Student: How does this nanobody sit on its target, an FkbM family methyltransferase from Alphaproteobacteria?

The target sequence: MADYKPRTLVEKALDRLQHLDNRIGHSAARKLGRRYRKRAADDFAAVLQTIGPGDIVFDLGANVGEVTQLFAATGATVHAFEPDPVTFAHLETNVGALPNVVLHAQAVGAERGTVKLMRSKGFMSDFARYSVASTVIFDTARVDPALTVEVEMVSFRDIVELAKGRIALVKMDIEGAELQILDMLADAPDLLARIDTLFVETHQHLRPADTQHILKLREWAASFAQPDINLHWH

The starting binder: QVQLQESGGGLVQAGGSLRLSCAASGSDVDEYWMTWYRQAPGKQREWVATMTPSGYVIYASSVEGRFTLSRDNAKNTVYLQMNSLKPEDTAVYYCNLFEDGSSYWGQGTQVTVSS

Predicted complex (target, then binder):
Amino acid sequence: MADYKPRTLVEKALDRLQHLDNRIGHSAARKLGRRYRKRAADDFAAVLQTIGPGDIVFDLGANVGEVTQLFAATGATVHAFEPDPVTFAHLETNVGALPNVVLHAQAVGAERGTVKLMRSKGFMSDFARYSVASTVIFDTARVDPALTVEVEMVSFRDIVELAKGRIALVKMDIEGAELQILDMLADAPDLLARIDTLFVETHQHLRPADTQHILKLREWAASFAQPDINLHWH
Amino acid sequence: QVQLQESGGGLVQAGGSLRLSCAASGSDVDEYWMTWYRQAPGKQREWVATMTPSGYVIYASSVEGRFTLSRDNAKNTVYLQMNSLKPEDTAVYYCNLFEDGSSYWGQGTQVTVSS
């Protein structure tokens, strides 16, 4: 799937202005980014309408289950992954009784392991920001050891094997492991062949040092006719 | 601070109509996924309909063709028009605003459909 490009006169103007190193340029970049996120949301909703009973979908980083609920409403089998026990308890309350939802209290990464989920003091008010982002990349002084928890991490390859056929849709929003999984997928055509559509939030705004890496991955993603890979999920 | 206020619930006879409103403050409704859920006593919360930031709408199969989700950006309000109401539509209806792992809920509005 080709990467998003400016389409309307407004978007083309925003694209030109975003290169200015001033308030006008920064505003244009934010407005253009919002438009691309809106396209990704519409493309995601359109894919959901094609999904039904007999299909398999993966919700990686399910959080409290908002996207899991949308997946479940299609009638597909939903595998939802959320490693944080506090967040998982909310997820289970919200979607755990739905007959087509299978819950997994595990982190998903490129490789198997055990990881610490490092939580900030703001965890209960903004835990989606902090629940996974600290687990794989580093331990830092901004976390409270009393808020950390060790969790099992399964590999992306392991979770693909849960499906007995093609996976219609994968949503990946797992704050910290996305780029490593995408790098692994670049060398795993057998896994790519199992997936129809993949939406990934790369968290580019939180990882400026990874900008060039993300741009390479977007070019790689655009090189496929199948699967459709969208790196603008937000 | 994002806040949501539902209104428009009430008692209605089967076959009747109601329009629910969800007024938002602290954020713009066209920047978020706007969702209606409902919950009957003793049952799981059920997804009803979702509107994307651009206005694309998807519906649960149990309400498709009967319910219409719309919005008015000038009033920063989302509407659920509910037609051909059935007793099984009886529930508390909740508006949800969702973005960036953050989720905001209204207090709910009661809809009761009598036979």
């Amino acid at each position: 799937m080709a990467d998003y490009k400016p389409r309307t006169l407004v978007e083309k103007a925003l694209d030109r202005l975003q290169h200015l190193d001033n308030r006008i340029g920064h505003s244009a970049a934010r407005k253009l980014g919002r438009r691309y996120r809106k396209r990704a949301a519409d493309d995601f909703a359109a894919v959901l309408q094609t999904i039904g009973p007999g299909d398999i979908v993966f919700d990686l980083g399910a959080n409290v289950g908002e996207v899991t609920q949308l997946f479940a409403a299609t009638g597909a089998t939903v595998h939802a992954f959320e490693p944080d026990p506090v967040t998982f308890a909310h997820l289970e309350t919200n979607v755990g009784a739905l007959p087509n939802v299978v819950l997994h209290a595990q982190a998903v990464g490129a490789e198997r392991g055990t990881v610490k989920l490092m939580r900030s003091k703001g965890f209960m008010s903004d835990f989606a920001r902090y629940s996974v982002a600290s687990t794989v990349i580093f331990d830092t002084a901004r976390v409270d050891p009393a808020l950390t928890v060790e969790v099992e991490m399964v590999s992306f390859r392991d979770i693909v094997e849960l499906a007995k056929g093609r996976i219609a849709l994968v949503k990946m929003d797992i704050e910290g492991a996305e780029l490593q999984i995408l790098d692994m997928l670049a060398d795993a055509p057998d896994l790519l062949a199992r997936i129809d559509t993949l939406f990934v939030e790369t968290h580019q705004h939180l990882r400026p040092a990874d900008t060039q890496h993300i741009l390479k991955l977007r070019e790689w993603a655009a090189s496929f006719a199948q699967p459709d890979i969208n790196l603008h999920w937000h | 601070q994002v806040q949501l206020q539902e209104s428009g619930g009430g008692l209605v006879q089967a076959g009747g109509s109601l329009r629910l409103s969800c007024a938002a403050s602290g954020s713009d409704v066209d920047e978020y996924w706007m969702t209606w859920y409902r919950q009957a006593p003793g049952k799981q919360r059920e997804w009803v309909a979702t509107m994307t930031p651009s206005g694309y709408v998807i519906y649960a199969s149990s309400v498709e063709g009967r319910f219409t989700l719309s919005r008015d950006n000038a009033k920063n309000t989302v509407y659920l028009q509910m037609n051909s109401l059935k007793p099984e539509d009886t529930a508390v209806y909740y508006c949800n605003l969702f973005e960036d792992g953050s989720s905001y809920w209204g207090q709910g509005t009661q809809v009761t459909v009598s036979s």

Tutor: Every structure and binding outcome here comes from computation rather than experiment. Numbering runs sequentially along each chain, without an antibody scheme.

The binder lies mostly against helices. In CDR1, Trp33 nestles among the target's Ala41, Phe44, Leu70 and Trp233, and Glu31 pairs with target Lys38. CDR2 follows the target helix from Lys38 to Gln49, CDR3 reaches target Glu66 and His234, and framework Tyr37 and Trp47 cover target Gln69, Leu70 and Ala73. Each mutant is compared with the template, the best design so far.

Student: Binder Ser54 in CDR2 hydrogen-bonds to target Asp42. How does S54G alter the interaction?

Tutor: The predicted interaction is greatly enhanced, and this mutant becomes the template. Gly54 only grazes target Lys38 and Asp42, but binder Asp30 gains a salt bridge to that lysine, while binder Thr50 and Pro53 settle against target Leu70 and Ala41, respectively. Glycine's small size or flexibility may let the loop seat better, outweighing the lost hydrogen bond.

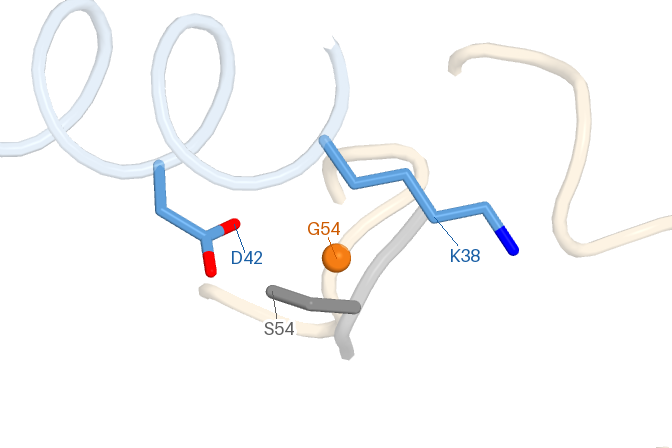
S54G is shown with the old side chain in gray, the new residue in orange, and target Lys38 and Asp42 in blue. Dashes in these pictures mark polar contacts in a single prediction; the text counts only contacts that most of the models share.

Student: The binder's neighboring Gly55 just brushes target Asp42. What is the effect of G55M?

Tutor: Negative, by prediction, so the template stays. Met55 finds no stable partner, and although the backbone of binder Gly54 now bonds to target Asp42, binder Glu99 loses its hydrogen bond to target His234. The loop probably gives up glycine's freedom for little in return.

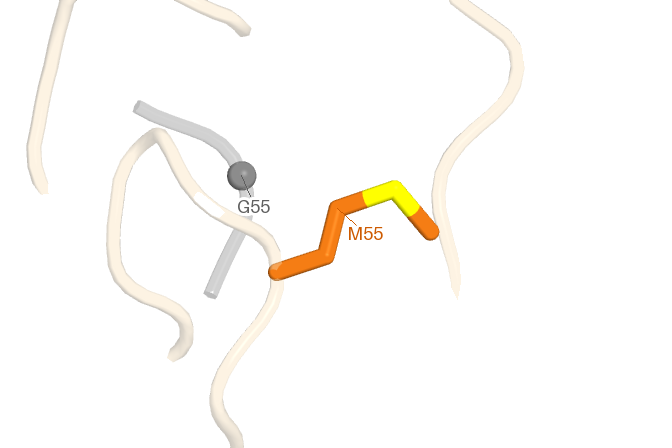
G55M is shown with no target residue near enough to draw.

Student: Binder Gly54 lightly touches target Lys38 and Asp42, and Phe98 in CDR3 rests on target Glu66. Does G54A+F98P strengthen binding?

Tutor: No, predicted binding gets much weaker, and neither mutation is kept. No reliable pose emerges, so there are no contacts to read. Alanine might crowd the CDR2 turn, or proline might distort CDR3, but their effects cannot be separated.

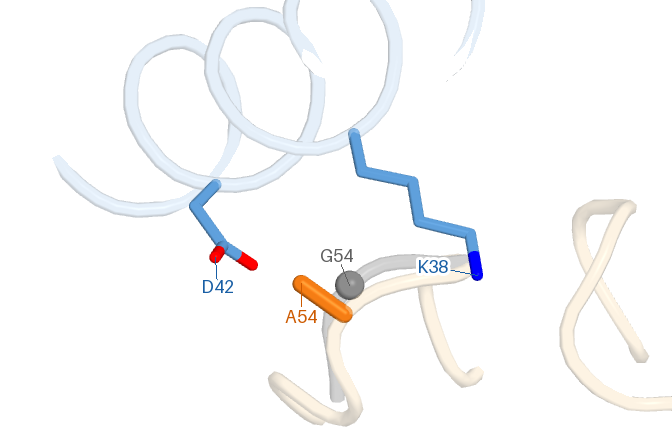
G54A is shown beside target Lys38 and Asp42.

Student: Binder Trp33 lies against target Ala41, Leu70 and Trp233, while Ser102 in CDR3 skims target Val132. Is W33M+S102H likely to hurt?

Tutor: Yes, it is predicted to hurt badly, and the template stands. His102 contacts target Arg129 and Val132 and bonds to the arginine's backbone. However, Met33 misses target Leu70, and binder Asp30 lets go of target Lys38. Methionine plausibly cannot fill the space of the broad tryptophan ring, though the histidine may share the blame.

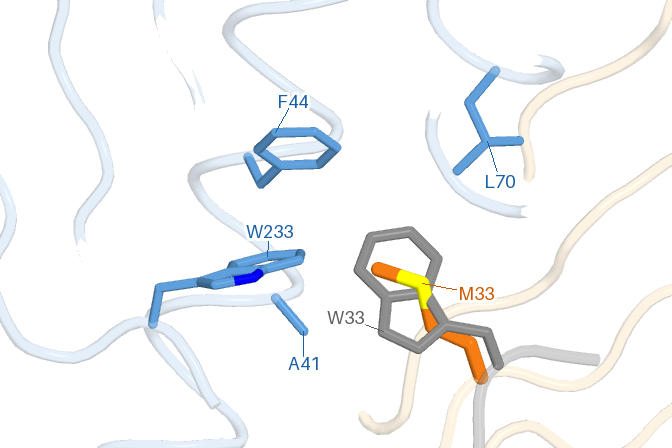
W33M is shown among target Ala41, Phe44, Leu70 and Trp233.

Student: Ile58 in CDR2 leans on target Gln49. Should I expect I58P to boost binding?

Tutor: No, expect a steep decline, so isoleucine stays. The binder can no longer be placed with confidence. Proline restricts the backbone and lacks an amide hydrogen, which may disrupt the strand carrying this part of CDR2.

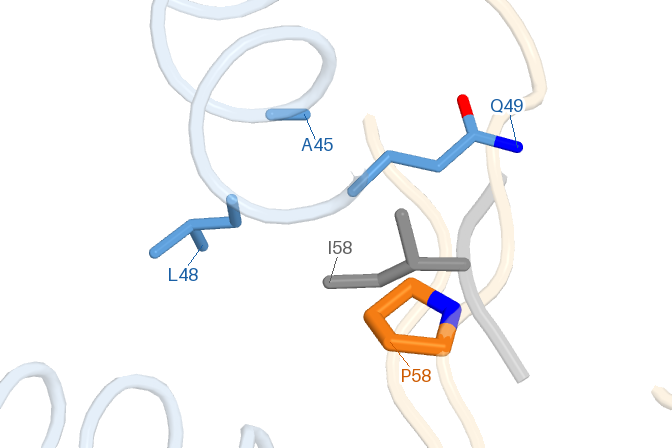
I58P is shown near target Ala45, Leu48 and Gln49.

Student: Binder Glu31 forms salt bridges with target Arg34 and Lys38, and binder Phe98 meets target Glu66. How does E31Q+F98M alter the interaction?

Tutor: The modelled interaction is diminished, and the pair is dropped. Met98 still contacts target Glu66, but Gln31 only brushes target Arg34, Arg37 and Lys38. Removing a negative charge beside this basic patch is a likely cause, although the double mutant cannot establish that.

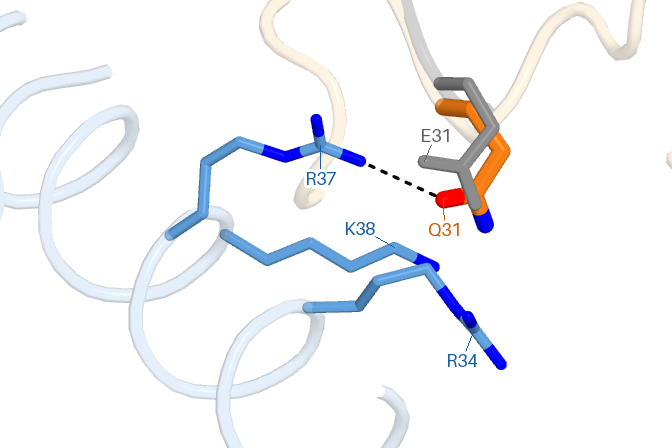
E31Q is shown with target Arg34, Arg37 and Lys38.

Student: Pro53 in CDR2 sits against target Lys38 and Ala41. What is the effect of P53Q, in brief?

Tutor: Strongly negative in the prediction, so the template is unchanged. Gln53 keeps contact with target Lys38 but loses Ala41, and binder Glu99 loses its bond to target His234. Proline's rigid ring may be holding the loop in a shape that fits the helix.

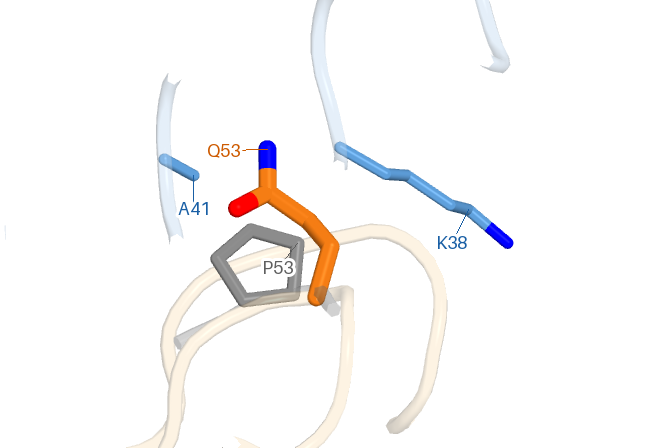
P53Q is shown next to target Lys38 and Ala41.

Student: Does P53E, replacing that same proline beside target Lys38 and Ala41, strengthen binding?

Tutor: No, computed binding gets far weaker, and proline remains. Glu53 touches both target residues but forms no salt bridge with the lysine, and binder Thr50 loses target Leu70. Since neutral and acidic replacements both fare poorly, loop shape probably matters more here than charge.

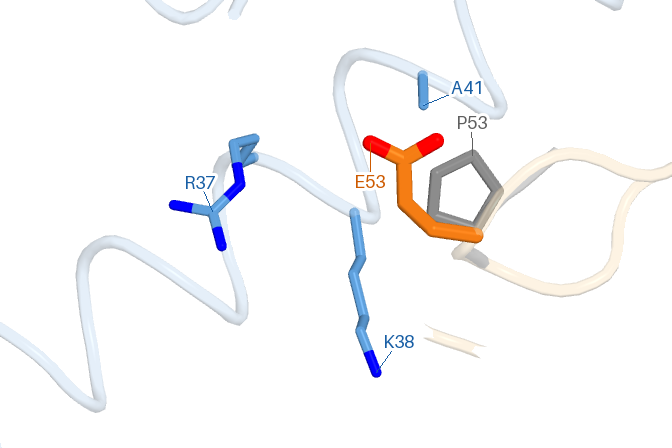
P53E is shown with target Arg37, Lys38 and Ala41.

Student: Thr52 in CDR2 contacts target Ala41 and hydrogen-bonds to target Asp42. Is T52K likely to hurt?

Tutor: Yes, severe harm is predicted, so threonine is retained. The mutant has no dependable pose. A nearby aspartate might seem to invite lysine, but the long side chain probably cannot fit where compact threonine both packs and bonds.

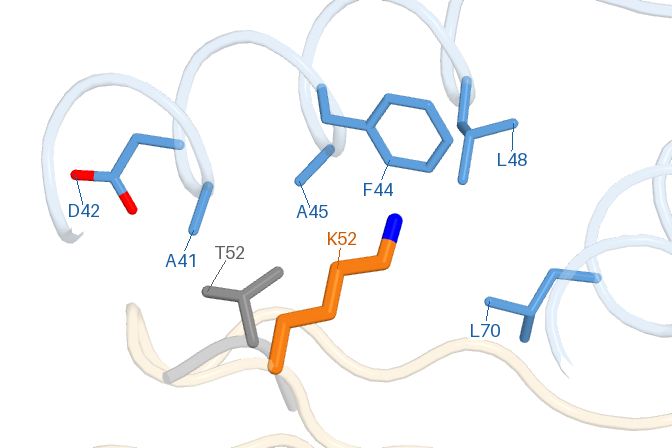
T52K is shown among target Ala41, Asp42, Phe44, Ala45, Leu48 and Leu70.

Student: In CDR3, Glu99 hydrogen-bonds to target His234, while Asp100 touches that histidine and lies near target Glu175 and Glu201. Should I expect E99D+D100S to boost binding?

Tutor: Yes, a boost is predicted, and both mutations join S54G in the template. Asp99 keeps the bond to target His234 and also presses against it, while Ser100 hydrogen-bonds to target Glu201 and His234. Elsewhere, binder Phe98 gains target Val67. Trading charge repulsion for a hydroxyl that can bond to an acid likely helps, though neither mutation can take sole credit.

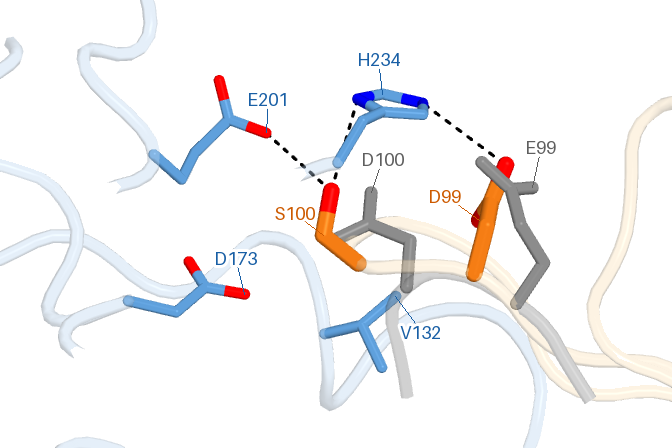
E99D+D100S is shown with target Val132, Asp173, Glu201 and His234.

Student: Tyr56 in CDR2 lies across target Asp42, Ala45 and Gln49. How does Y56L alter the interaction?

Tutor: It leaves the predicted interaction about the same, and the template keeps tyrosine. Leu56 makes only glancing contact with those residues, while binder Glu31 gains a salt bridge to target Arg34. That gain may compensate, or the ring may contribute less than its contacts suggest.

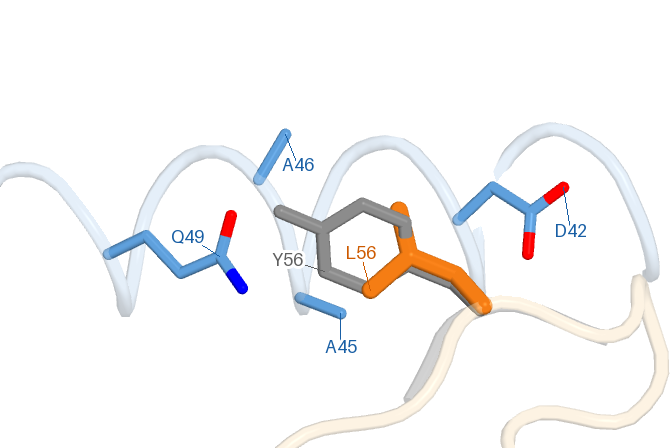
Y56L is shown beside target Asp42, Ala45, Ala46 and Gln49.

Student: Thr50 in CDR2 touches target Leu70. What is the effect of T50V?

Tutor: Neutral, as modelled, so it is not carried forward. Val50 touches the same leucine. Valine and threonine have similar branched shapes, which suggests that this position supplies packing and has little need for the hydroxyl.

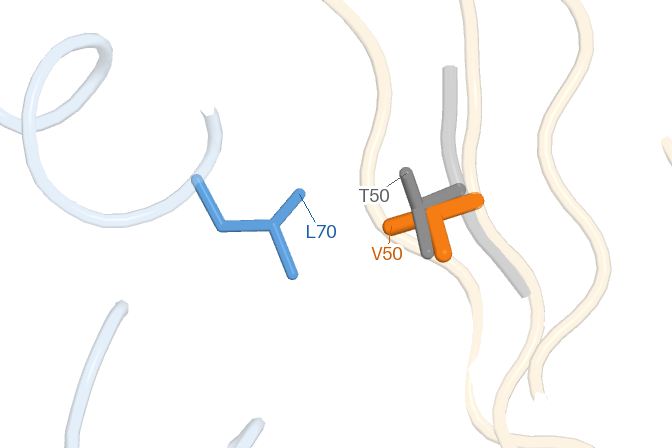
T50V is shown against target Leu70.

Student: Binder Trp33 contacts target Ala41, Phe44, Leu70 and Trp233, and Asn96 in CDR3 hardly reaches target Glu66. Does W33M+N96Y strengthen binding?

Tutor: No, binding is predicted to be far weaker, and the template holds. There is no trustworthy pose to inspect. Both mutants containing W33M fare very poorly, which points toward the tryptophan, but neither isolates it, and a bulky Tyr96 could cause crowding of its own.

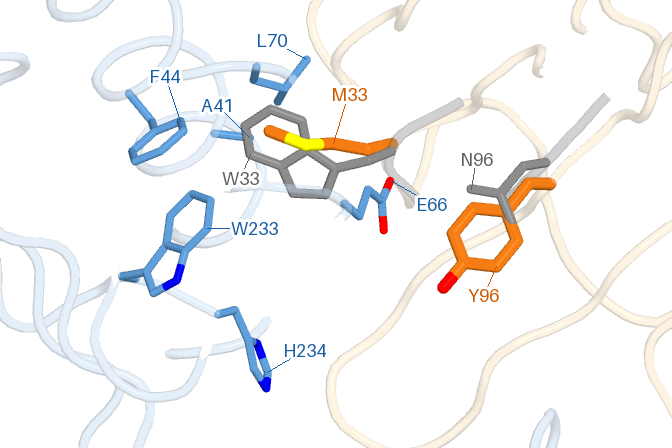
W33M+N96Y is shown with target Ala41, Phe44, Glu66, Leu70, Trp233 and His234.

Student: Ser103 in CDR3 hydrogen-bonds to target Glu66. Is S103Y likely to hurt?

Tutor: No, the computed interaction stays about level, and serine is kept. Tyr103 exchanges that bond for packing against target Val64, Ala128 and Val132, while binder Asp99 loses its hydrogen bond to target His234. The nonpolar gains and polar losses may roughly cancel.

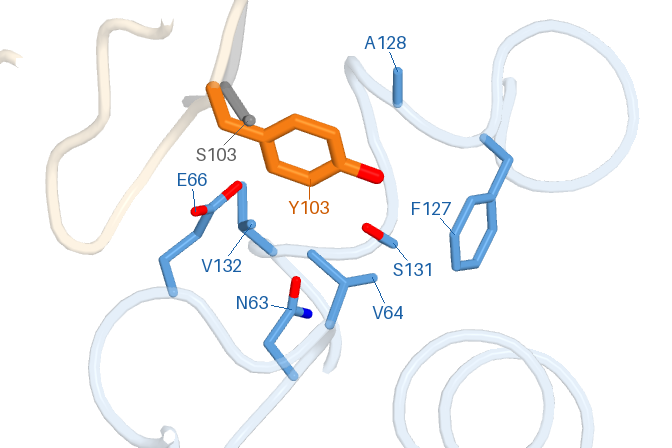
S103Y is shown with nearby target residues including Val64, Glu66, Ala128 and Val132.

Student: In the current template, binder Ile58 rests on target Ala45. Should I expect I58L to boost binding?

Tutor: Yes, a boost is expected, and the mutation enters the template. Leu58 reaches both Ala45 and Gln49 on the target. In the binder's framework, Tyr37 gains contact with target Gln69, though Arg45 loses a hydrogen bond to target Asn94. Moving the side chain's branch outward probably fits the helix surface better.

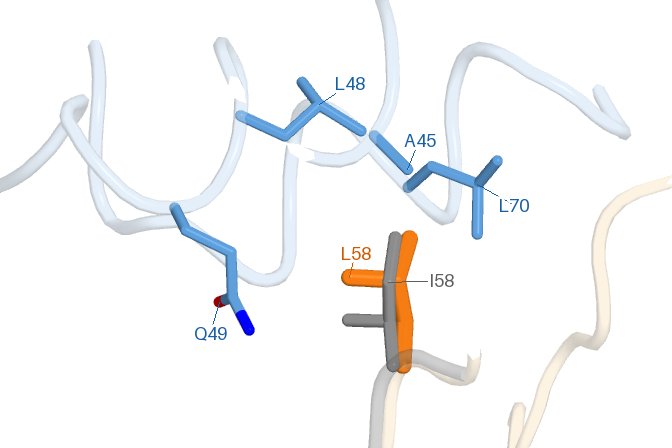
I58L is shown near target Ala45, Leu48, Gln49 and Leu70.

Student: Which design comes out best overall?

Tutor: The one carrying S54G+I58L+E99D+D100S, which has a confidently modelled interface and is predicted to bind far better than the start.

Its sequence: QVQLQESGGGLVQAGGSLRLSCAASGSDVDEYWMTWYRQAPGKQREWVATMTPGGYVLYASSVEGRFTLSRDNAKNTVYLQMNSLKPEDTAVYYCNLFDSGSSYWGQGTQVTVSS

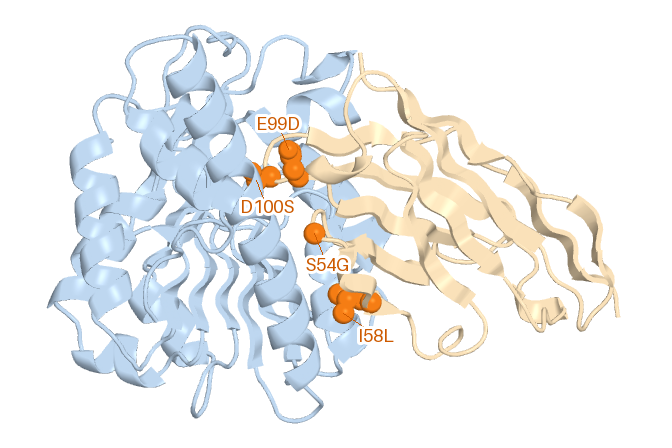
The whole final complex is shown with the target in pale blue, the binder in pale orange, and S54G+I58L+E99D+D100S as orange spheres.

Student: What does this target want from a binder?

Tutor: The predictions favor a nonpolar center, with binder Trp33 against target Ala41, Phe44, Leu70 and Trp233, supported by binder Trp47 and threonine or valine at position 50. In CDR2, they favor compact Thr52 bonding to target Asp42, rigid Pro53, glycines at 54 and 55, and leucine at 58.

Around that center, they favor matching the local charge. Acidic binder Asp30 and Glu31 face the target's basic Lys38 and Arg34, while neutral binder Ser100, alongside Asp99, suits target Glu201 and His234. Binder Phe98 covers target Glu66 and Val67, and binder positions 56 and 103 tolerate the alternatives tried.

They argue against long side chains at binder positions 52, 53 and 55, and against proline at 58. More tentatively, since the evidence comes from paired mutations, they disfavor shrinking Trp33, neutralizing Glu31, replacing Phe98, or leaving an acid at position 100 beside the target's glutamates.